# Designing a minibinder for a bacterial winged helix-turn-helix regulator

This site on a bacterial winged helix-turn-helix transcriptional regulator poses a problem of mixed chemistry. Its helices present phenylalanine, leucine and isoleucine side chains among lysines, glutamate and small polar groups. A binder has to cover the oily surface without cutting the nearby charges off from water or leaving them unpaired.

Target sequence: MSRITRDGIEEKDNSLSYIQFQTLSFLMKQKNSTMKEISEYVHITAPSTTTLVNNLVRMKLISRIDDKDDRRIVRLTITQSGKKELEKGFVAAIKHLKNVFSKLSKKDRDDLTRVLTKLSKLFN

Starting minibinder, 64 residues: NVVEEAFEAAEELEDEDEDEEERRFFRAFLRFYDESDPSSGPFTVFLFFLVASLALLLRSLRKQ

Computed backbone of the complex, before any changes:
């Protein structure tokens, strides 16, 4: 259950880790990101970012492109395979949570709906 | 807000779209994520998953 929050994609062989999921989601939002931008978004060190990016490139989920102004700058973009893998992970997480919630009583599901609705009003 | 977006998305689904329900929520997630502050962090994502899963379950139960 808690794995949905961190890693809703742990179910199968090529499942994305939470940090990989987070990285791909970021690249959907910000195309052509630098290594520094990824490092700052996921809150990890530069060497860890290099490892993360190399793994995603090896998996063909992202690709490297050269910066037009400075060829020493590596920019990264999500591939079509990366987009499909991200969607697959999201769908799996939703289906898992649906199954977990289906085991709650009707009363508990109604209470949960009520609480979430109240929370939405507080966050506005 | 994330809760309202998830419930609205579930109510907008047509019965013939059941096979793509989860994918439609993925598109809603991406739009919500694109519009949100990057510093919102994992809690916002978690909340969306919770609300989306519950909304889809309740829709599925109504169709029985």
């Amino acid at each position: 259950m808690s794995r949905i929050t961190r890693d809703g994609i742990e179910e199968k062989d090529n499942s994305l880790s939470y940090i990989q999921f987070q990285t791909l989601s970021f690249l959907m939002k910000q195309k052509n990101s630098t290594m520094k931008e990824i490092s700052e978004y996921v809150h990890i060190t530069a060497p860890s970012t290099t490892t993360l990016v190399n793994n995603l490139v090896r998996m063909k989920l992202i690709s490297r492109i050269d910066d037009k102004d400075d060829r020493r700058i590596v920019r990264l973009t999500i591939t079509q395979s990366g987009k499909k893998e991200l969607e697959k992970g999201f769908v799996a997480a939703i289906k898992h949570l649906k199954n977990v919630f289906s085991k709650l009583s009707k009363k508990d599901r109604d209470d949960l709906t009520r609480v979430l609705t109240k929370l939405s009003k507080l966050f506005n | 807000n994330v809760v309202e977006e998830a419930f609205e998305a579930a109510e907008e689904l047509e019965d013939e779209d059941e096979d793509e329900e989860e994918r439609r929520f993925f598109r809603a997630f991406l739009r919500f994520y694109d519009e949100s502050d990057p510093s919102s962090g994992p809690f916002t994502v978690f909340l969306f998953f919770l609300v989306a899963s519950l909304a889809l379950l309740l829709r599925s139960l109504r169709k029985q």

All structures and binding outcomes here come from computation, and none has been measured. Each mutant is made from the current lead, initially the starting design, and compared with it. Changes are always in the binder, and target residues are identified as such.

## F7D

F7D gives a poorer predicted binder. F7, in helix 1, rests against target T113, whereas the mutant cannot be placed with confidence. Aspartate probably lacks the nonpolar surface to cover the threonine methyl group, and its charge is costly to bury.

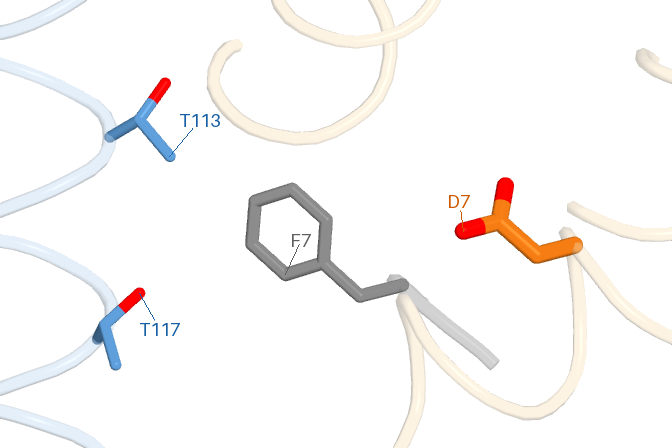
F7D overlaid on the lead's pose, with the old side chain gray, the new one orange and target T113 and T117 blue. In every panel, a dashed line is a polar contact in that particular model; only those that persist from model to model count as bonds in the text.

## F26N+Y33F

F26N+Y33F is predicted to weaken binding. In helix 2, F26 lies against target L86, E87 and F90, while Y33 meets target S25 and K29 and hydrogen-bonds to target Y41. The mutant has no reliable pose. Losing either the ring at 26 or the hydroxyl at 33 could be responsible.

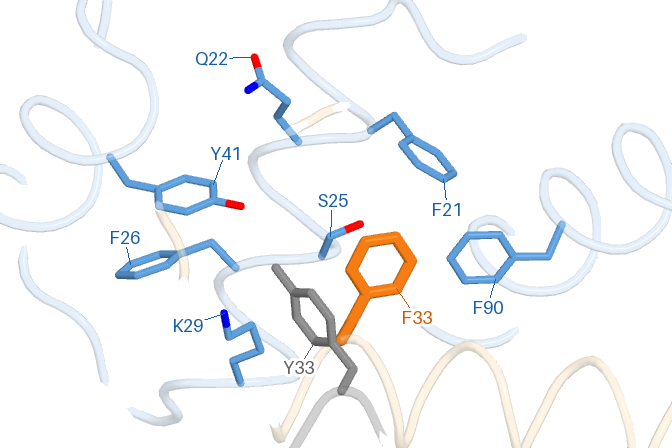
Y33F among target S25, F26, K29 and Y41.

## V3T+L57Q

With V3T+L57Q, predicted binding is reduced. V3 in helix 1 contacts target L116 and S120, and L57 in helix 3 contacts target F101 and S102. Both changes put polar groups beside hydrophobic partners, a plausible cost, but the mutant's placement is uncertain and their effects cannot be separated.

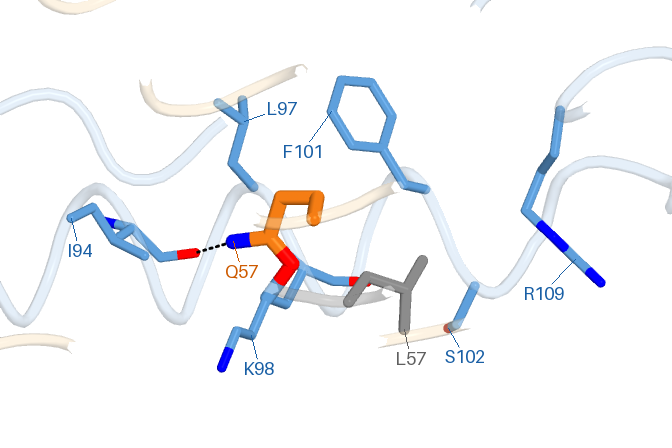
L57Q near target K98, F101 and S102.

## V3Q

V3Q alone is a predicted loss. No dependable pose shows what replaces the valine's contacts with target L116 and S120. Together with the previous mutant, this suggests that a compact nonpolar side chain suits position 3.

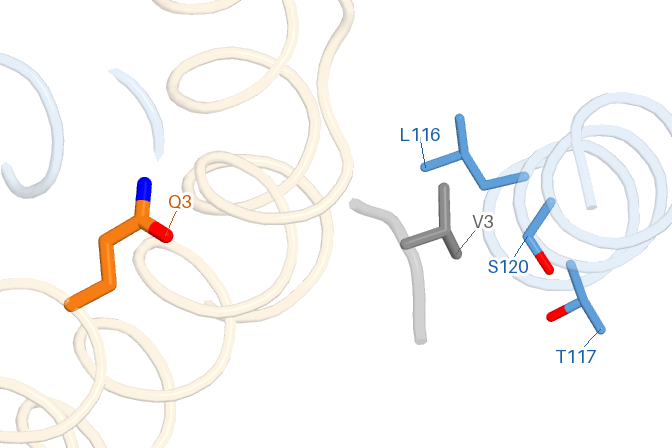
V3Q superimposed on the lead's pose beside target L116, T117 and S120.

## F25M

F25M is predicted to bind much more tightly and becomes the current lead. F25 in helix 2 only grazes target F90, whereas M25 settles against it. Flexible methionine may reach a surface that the rigid ring cannot. Elsewhere, binder N1 loses its contact with target S120.

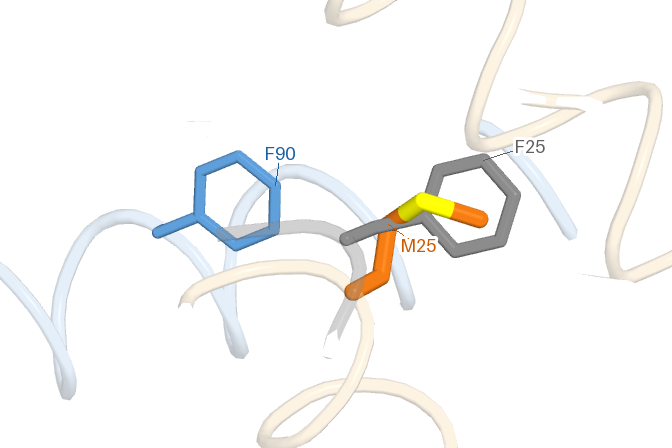
F25M next to target F90.

## F29W+D34A

F29W+D34A produces a large predicted loss. In helix 2, F29 sits against target F21 and F90, and D34 has a backbone hydrogen bond with target K29. The mutant finds no convincing binding mode. Tryptophan may be too bulky for this aromatic cluster, though this pair alone cannot rule out a cost from D34A.

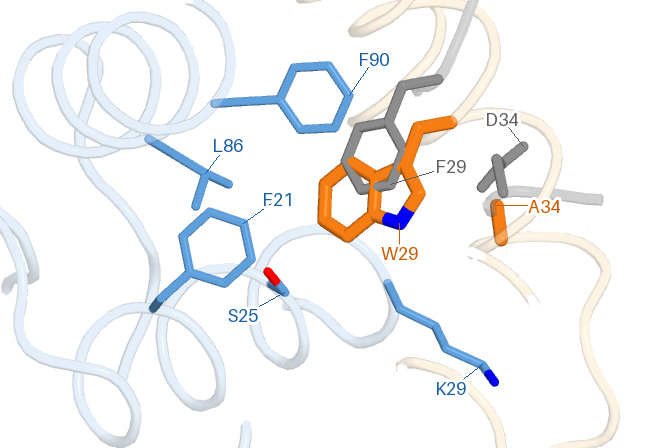
F29W+D34A with target F21, K29 and F90.

## F7L

F7L leaves predicted binding essentially unchanged and is not kept. Leucine gives up the contact with target T113 and finds no steady partner, while binder E18 gains a salt bridge to target K98. The ring's contact therefore looks dispensable, and F7D more likely suffered from its charge or from disturbing the binder's own packing.

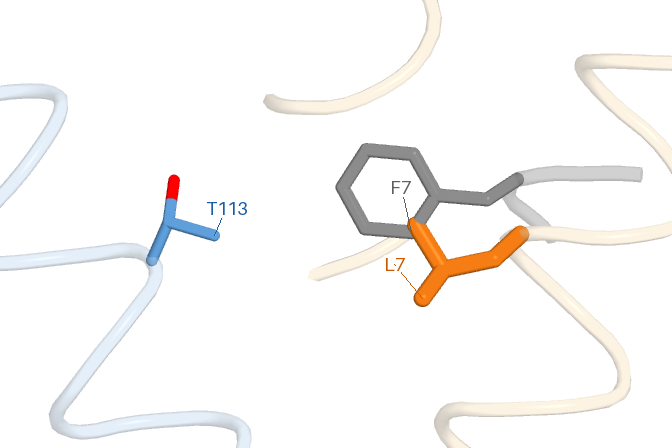
F7L beside target T113.

## S36F

S36F makes a far poorer predicted binder. S36, in the loop after helix 2, forms a backbone hydrogen bond with target K29. Phenylalanine could in principle keep such a bond, but its bulk may distort the loop. With no trustworthy pose for the mutant, this remains a guess.

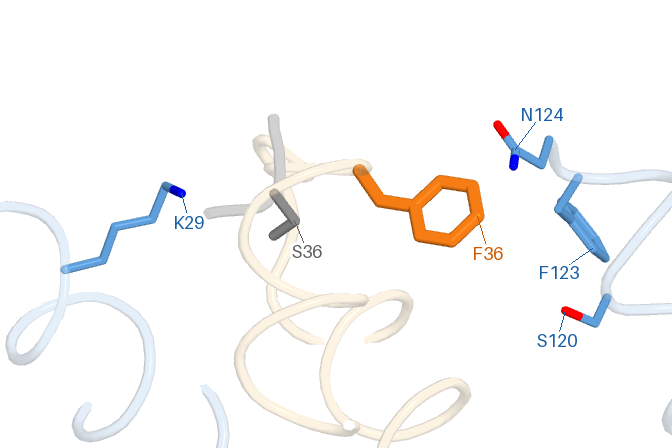
S36F overlaid on the lead's pose with target K29, F123 and N124.

## D34A+F49L

D34A+F49L improves predicted binding, and both changes join F25M in the current lead. Position 34 loses its backbone hydrogen bond with target K29 and now only brushes it. In helix 3, F49 touches target F21, F90, A93 and I94, while L49 keeps just F90 and I94.

These reduced contacts do not explain the gain, and neither change can take the credit alone. That D34A is tolerated here does point to F29W as the earlier problem.

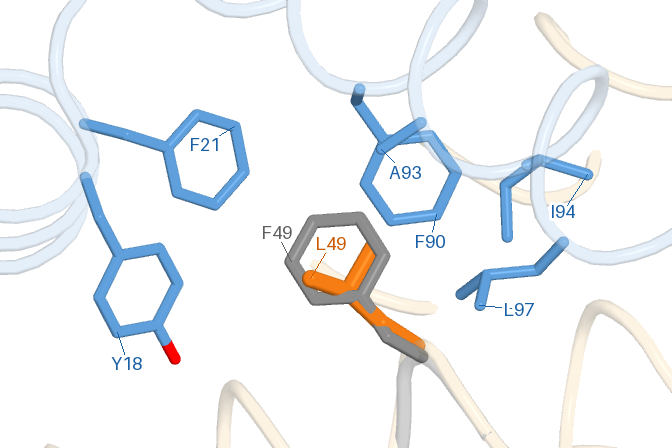
F49L among target F21, F90, A93 and I94.

## L56E

L56E sharply reduces predicted binding. L56 in helix 3 lies along target K98, and the mutant has no well-defined pose. Glutamate might seem a natural partner for lysine, but lysine also has a long hydrocarbon stem, and covering that stem is probably what leucine contributes.

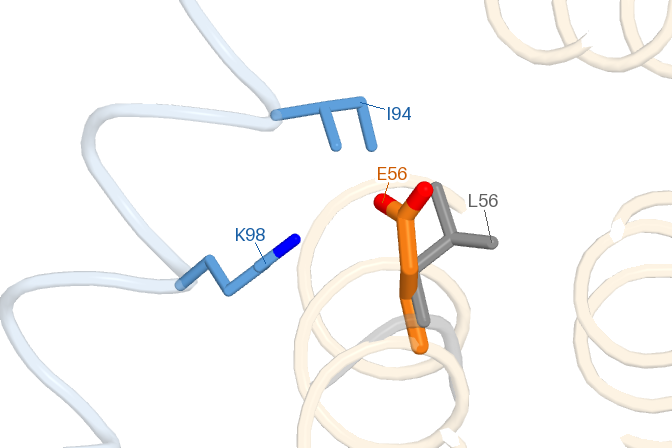
L56E near target I94 and K98.

## Y33F

Y33F on its own makes no appreciable difference to predicted binding, so the current lead keeps tyrosine. F33 retains the packing with target S25, K29 and Y41 and the backbone hydrogen bond with K29, losing only the hydrogen bond to Y41. The hydroxyl appears to add little, which makes F26N the likelier cause of the F26N+Y33F result.

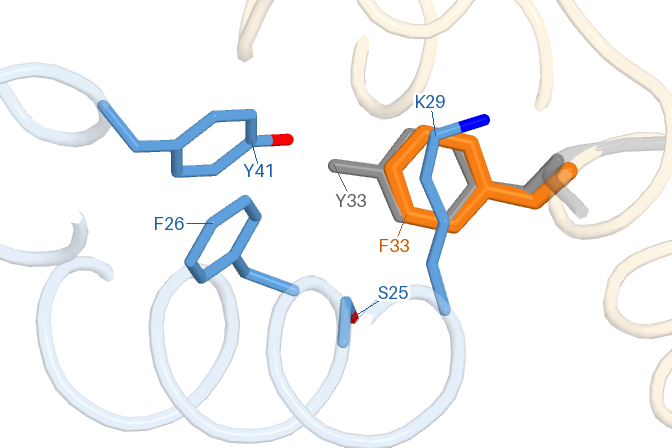
Y33F with target S25, F26, K29 and Y41.

## F26M+V45W

F26M+V45W is predicted to bind much more weakly. M26 still reaches target L86, E87 and F90. In helix 3, V45 contacts target F21 and Q22, whereas W45 meets target Y18, F21 and S25 and hydrogen-bonds to S25. Meanwhile, binder M25 loses its hold on target F90. Either change may upset the fit around F90 by more than the new contacts repay.

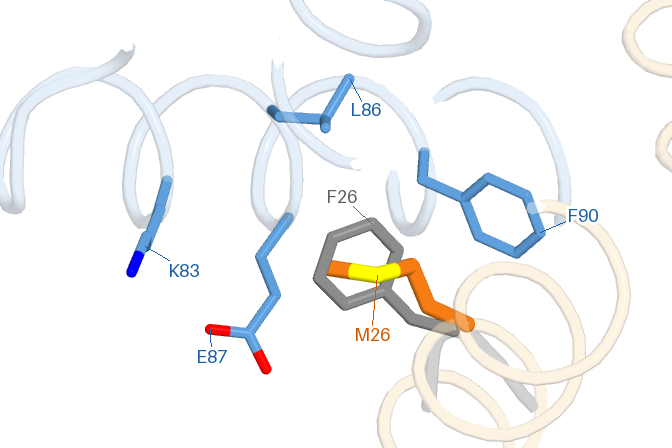
F26M beside target L86, E87 and F90.

## S53V+L54H

S53V+L54H brings a steep predicted loss. In helix 3, S53 fits against target L97 and F101, and L54 against target F101, L112 and T113. The mutant cannot be positioned reliably. Branched valine may crowd the space that serine fills, or polar histidine may suit this oily patch poorly.

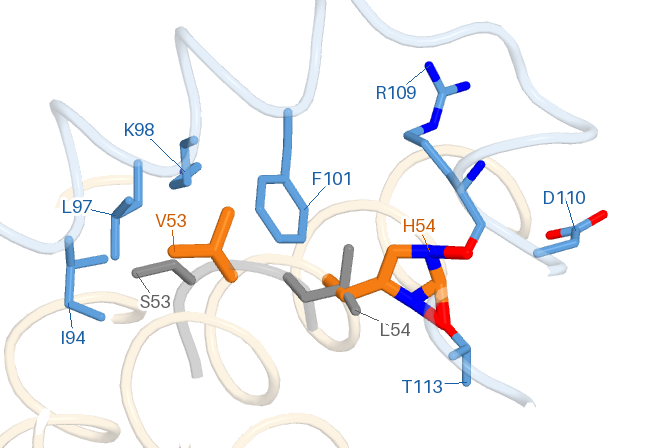
S53V+L54H near target L97, F101 and T113.

## L30R+Y33W

L30R+Y33W is predicted to weaken binding greatly. L30 in helix 2 contacts target M28, and Y33 lies among target S25, K29 and Y41. The mutant's own contacts are uncertain. Arginine brings positive charge near target K29 and tryptophan demands more room, so either could be at fault.

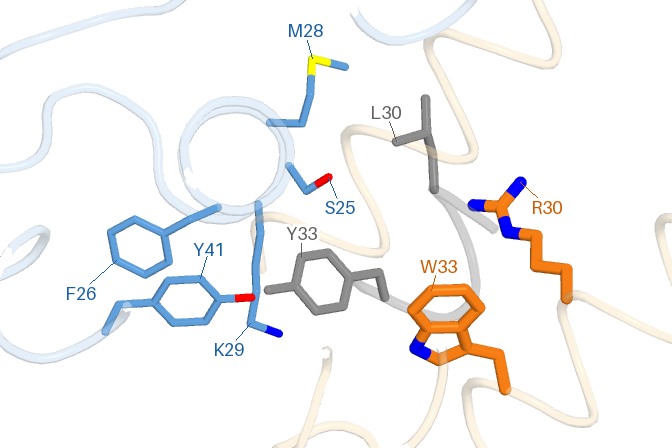
L30R+Y33W superimposed on the lead's pose with target M28, K29 and Y41.

## V45Q

V45Q yields a poorer predicted binder. Glutamine keeps the contact with target Q22 but loses target F21, while binder P42 gains a backbone hydrogen bond with target Y18. Nonpolar packing against the F21 ring seems to be worth more than the added bond.

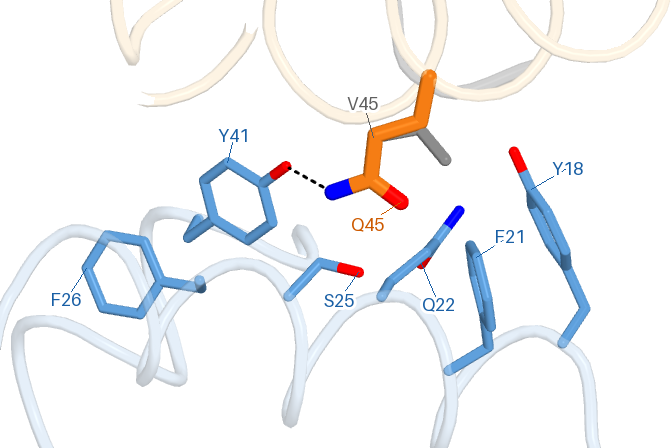
V45Q among target Y18, F21 and Q22.

## F29H

With F29H, predicted binding is greatly reduced. F29 leans on target F90 in the current lead, and no clear pose emerges with histidine. Since the F29W pair also fared badly, aromaticity alone seems insufficient, and the position probably needs phenylalanine's size and nonpolar character.

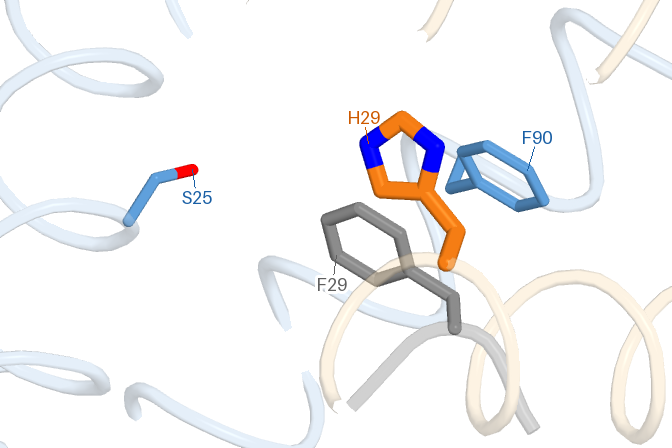
F29H with target S25 and F90.

## L54H+L61Y

L54H+L61Y is a much poorer predicted binder. L54 nestles against target F101, L112 and T113, while L61, late in helix 3, scarcely reaches target R109. The mutant's placement is unresolved. L54H now features in two large predicted losses and is the likely cause, although neither mutant isolates it.

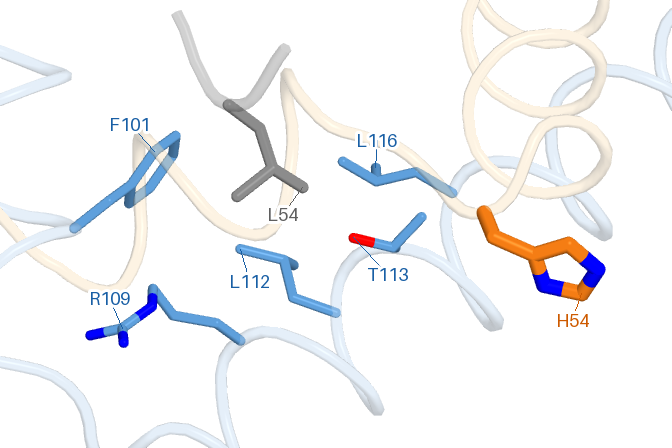
L54H overlaid on the lead's pose near target F101, L112 and T113.

## E22A

E22A is a predicted gain and enters the current lead. E22 in helix 2 touches target V91, I94 and K95 and forms a salt bridge with target K98, whereas A22 keeps only V91 and I94. Elsewhere, binder E18 gains contact with target K95, binder L49 reaches target F21, and binder F7 leaves target T113. Alanine favors helices and avoids placing a charge against hydrophobic residues, which may outweigh the lost salt bridge.

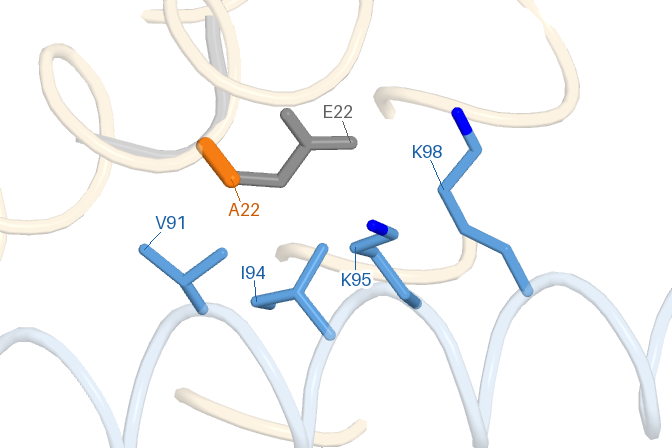
E22A beside target V91, I94, K95 and K98.

## The final design: E22A+F25M+D34A+F49L

The best design overall carries these four changes. It is predicted to bind far more tightly than the start, and its interface is modelled with confidence.

Final sequence: NVVEEAFEAAEELEDEDEDEEARRMFRAFLRFYAESDPSSGPFTVFLFLLVASLALLLRSLRKQ

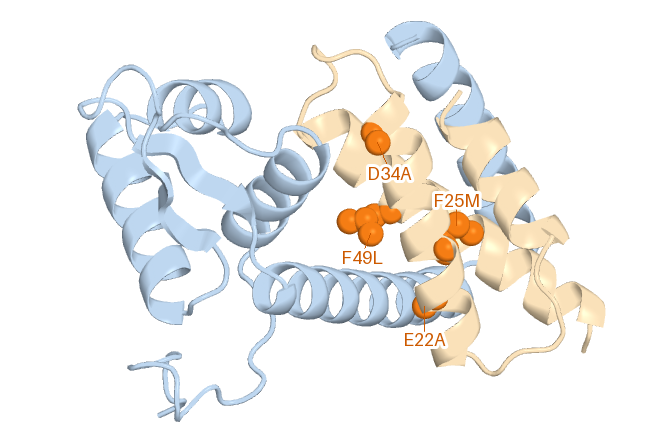
The final complex, with the target pale blue, the binder pale orange and the side chains changed by E22A+F25M+D34A+F49L as orange spheres.

## What this target wants from a binder

The predictions favor closely fitted nonpolar side chains on binder helices 2 and 3. Target F90 is the hub, surrounded by binder M25, F26, F29, F48 and L49. Methionine is clearly preferred over phenylalanine at 25, and phenylalanine is favored at 29 and probably at 26. Leucine at 49 is supported only in combination with A34. Nearby, alanine suits position 22 better than glutamate against target V91 and I94.

A second patch, around target L97, F101, L112 and L116, receives binder L50, V51, S53, L54 and L57, with binder L56 alongside target K98. The predictions favor keeping the leucines at 54, 56 and 57, though only 56 was changed alone. Valine is favored over glutamine at 3 and 45, position 33 accepts tyrosine or phenylalanine, and position 7 accepts phenylalanine or leucine. In the final model, binder E18 and D19 pair with target K98 and K95, respectively.

The predictions disfavor polar or charged replacements at 3, 7, 29, 45 and 56, and probably at 26 and 54. They also disfavor a large ring at loop position 36, and every pair that introduced tryptophan. Extra contacts or hydrogen bonds do not by themselves bring a predicted gain, so avoid trading nonpolar fit to get them.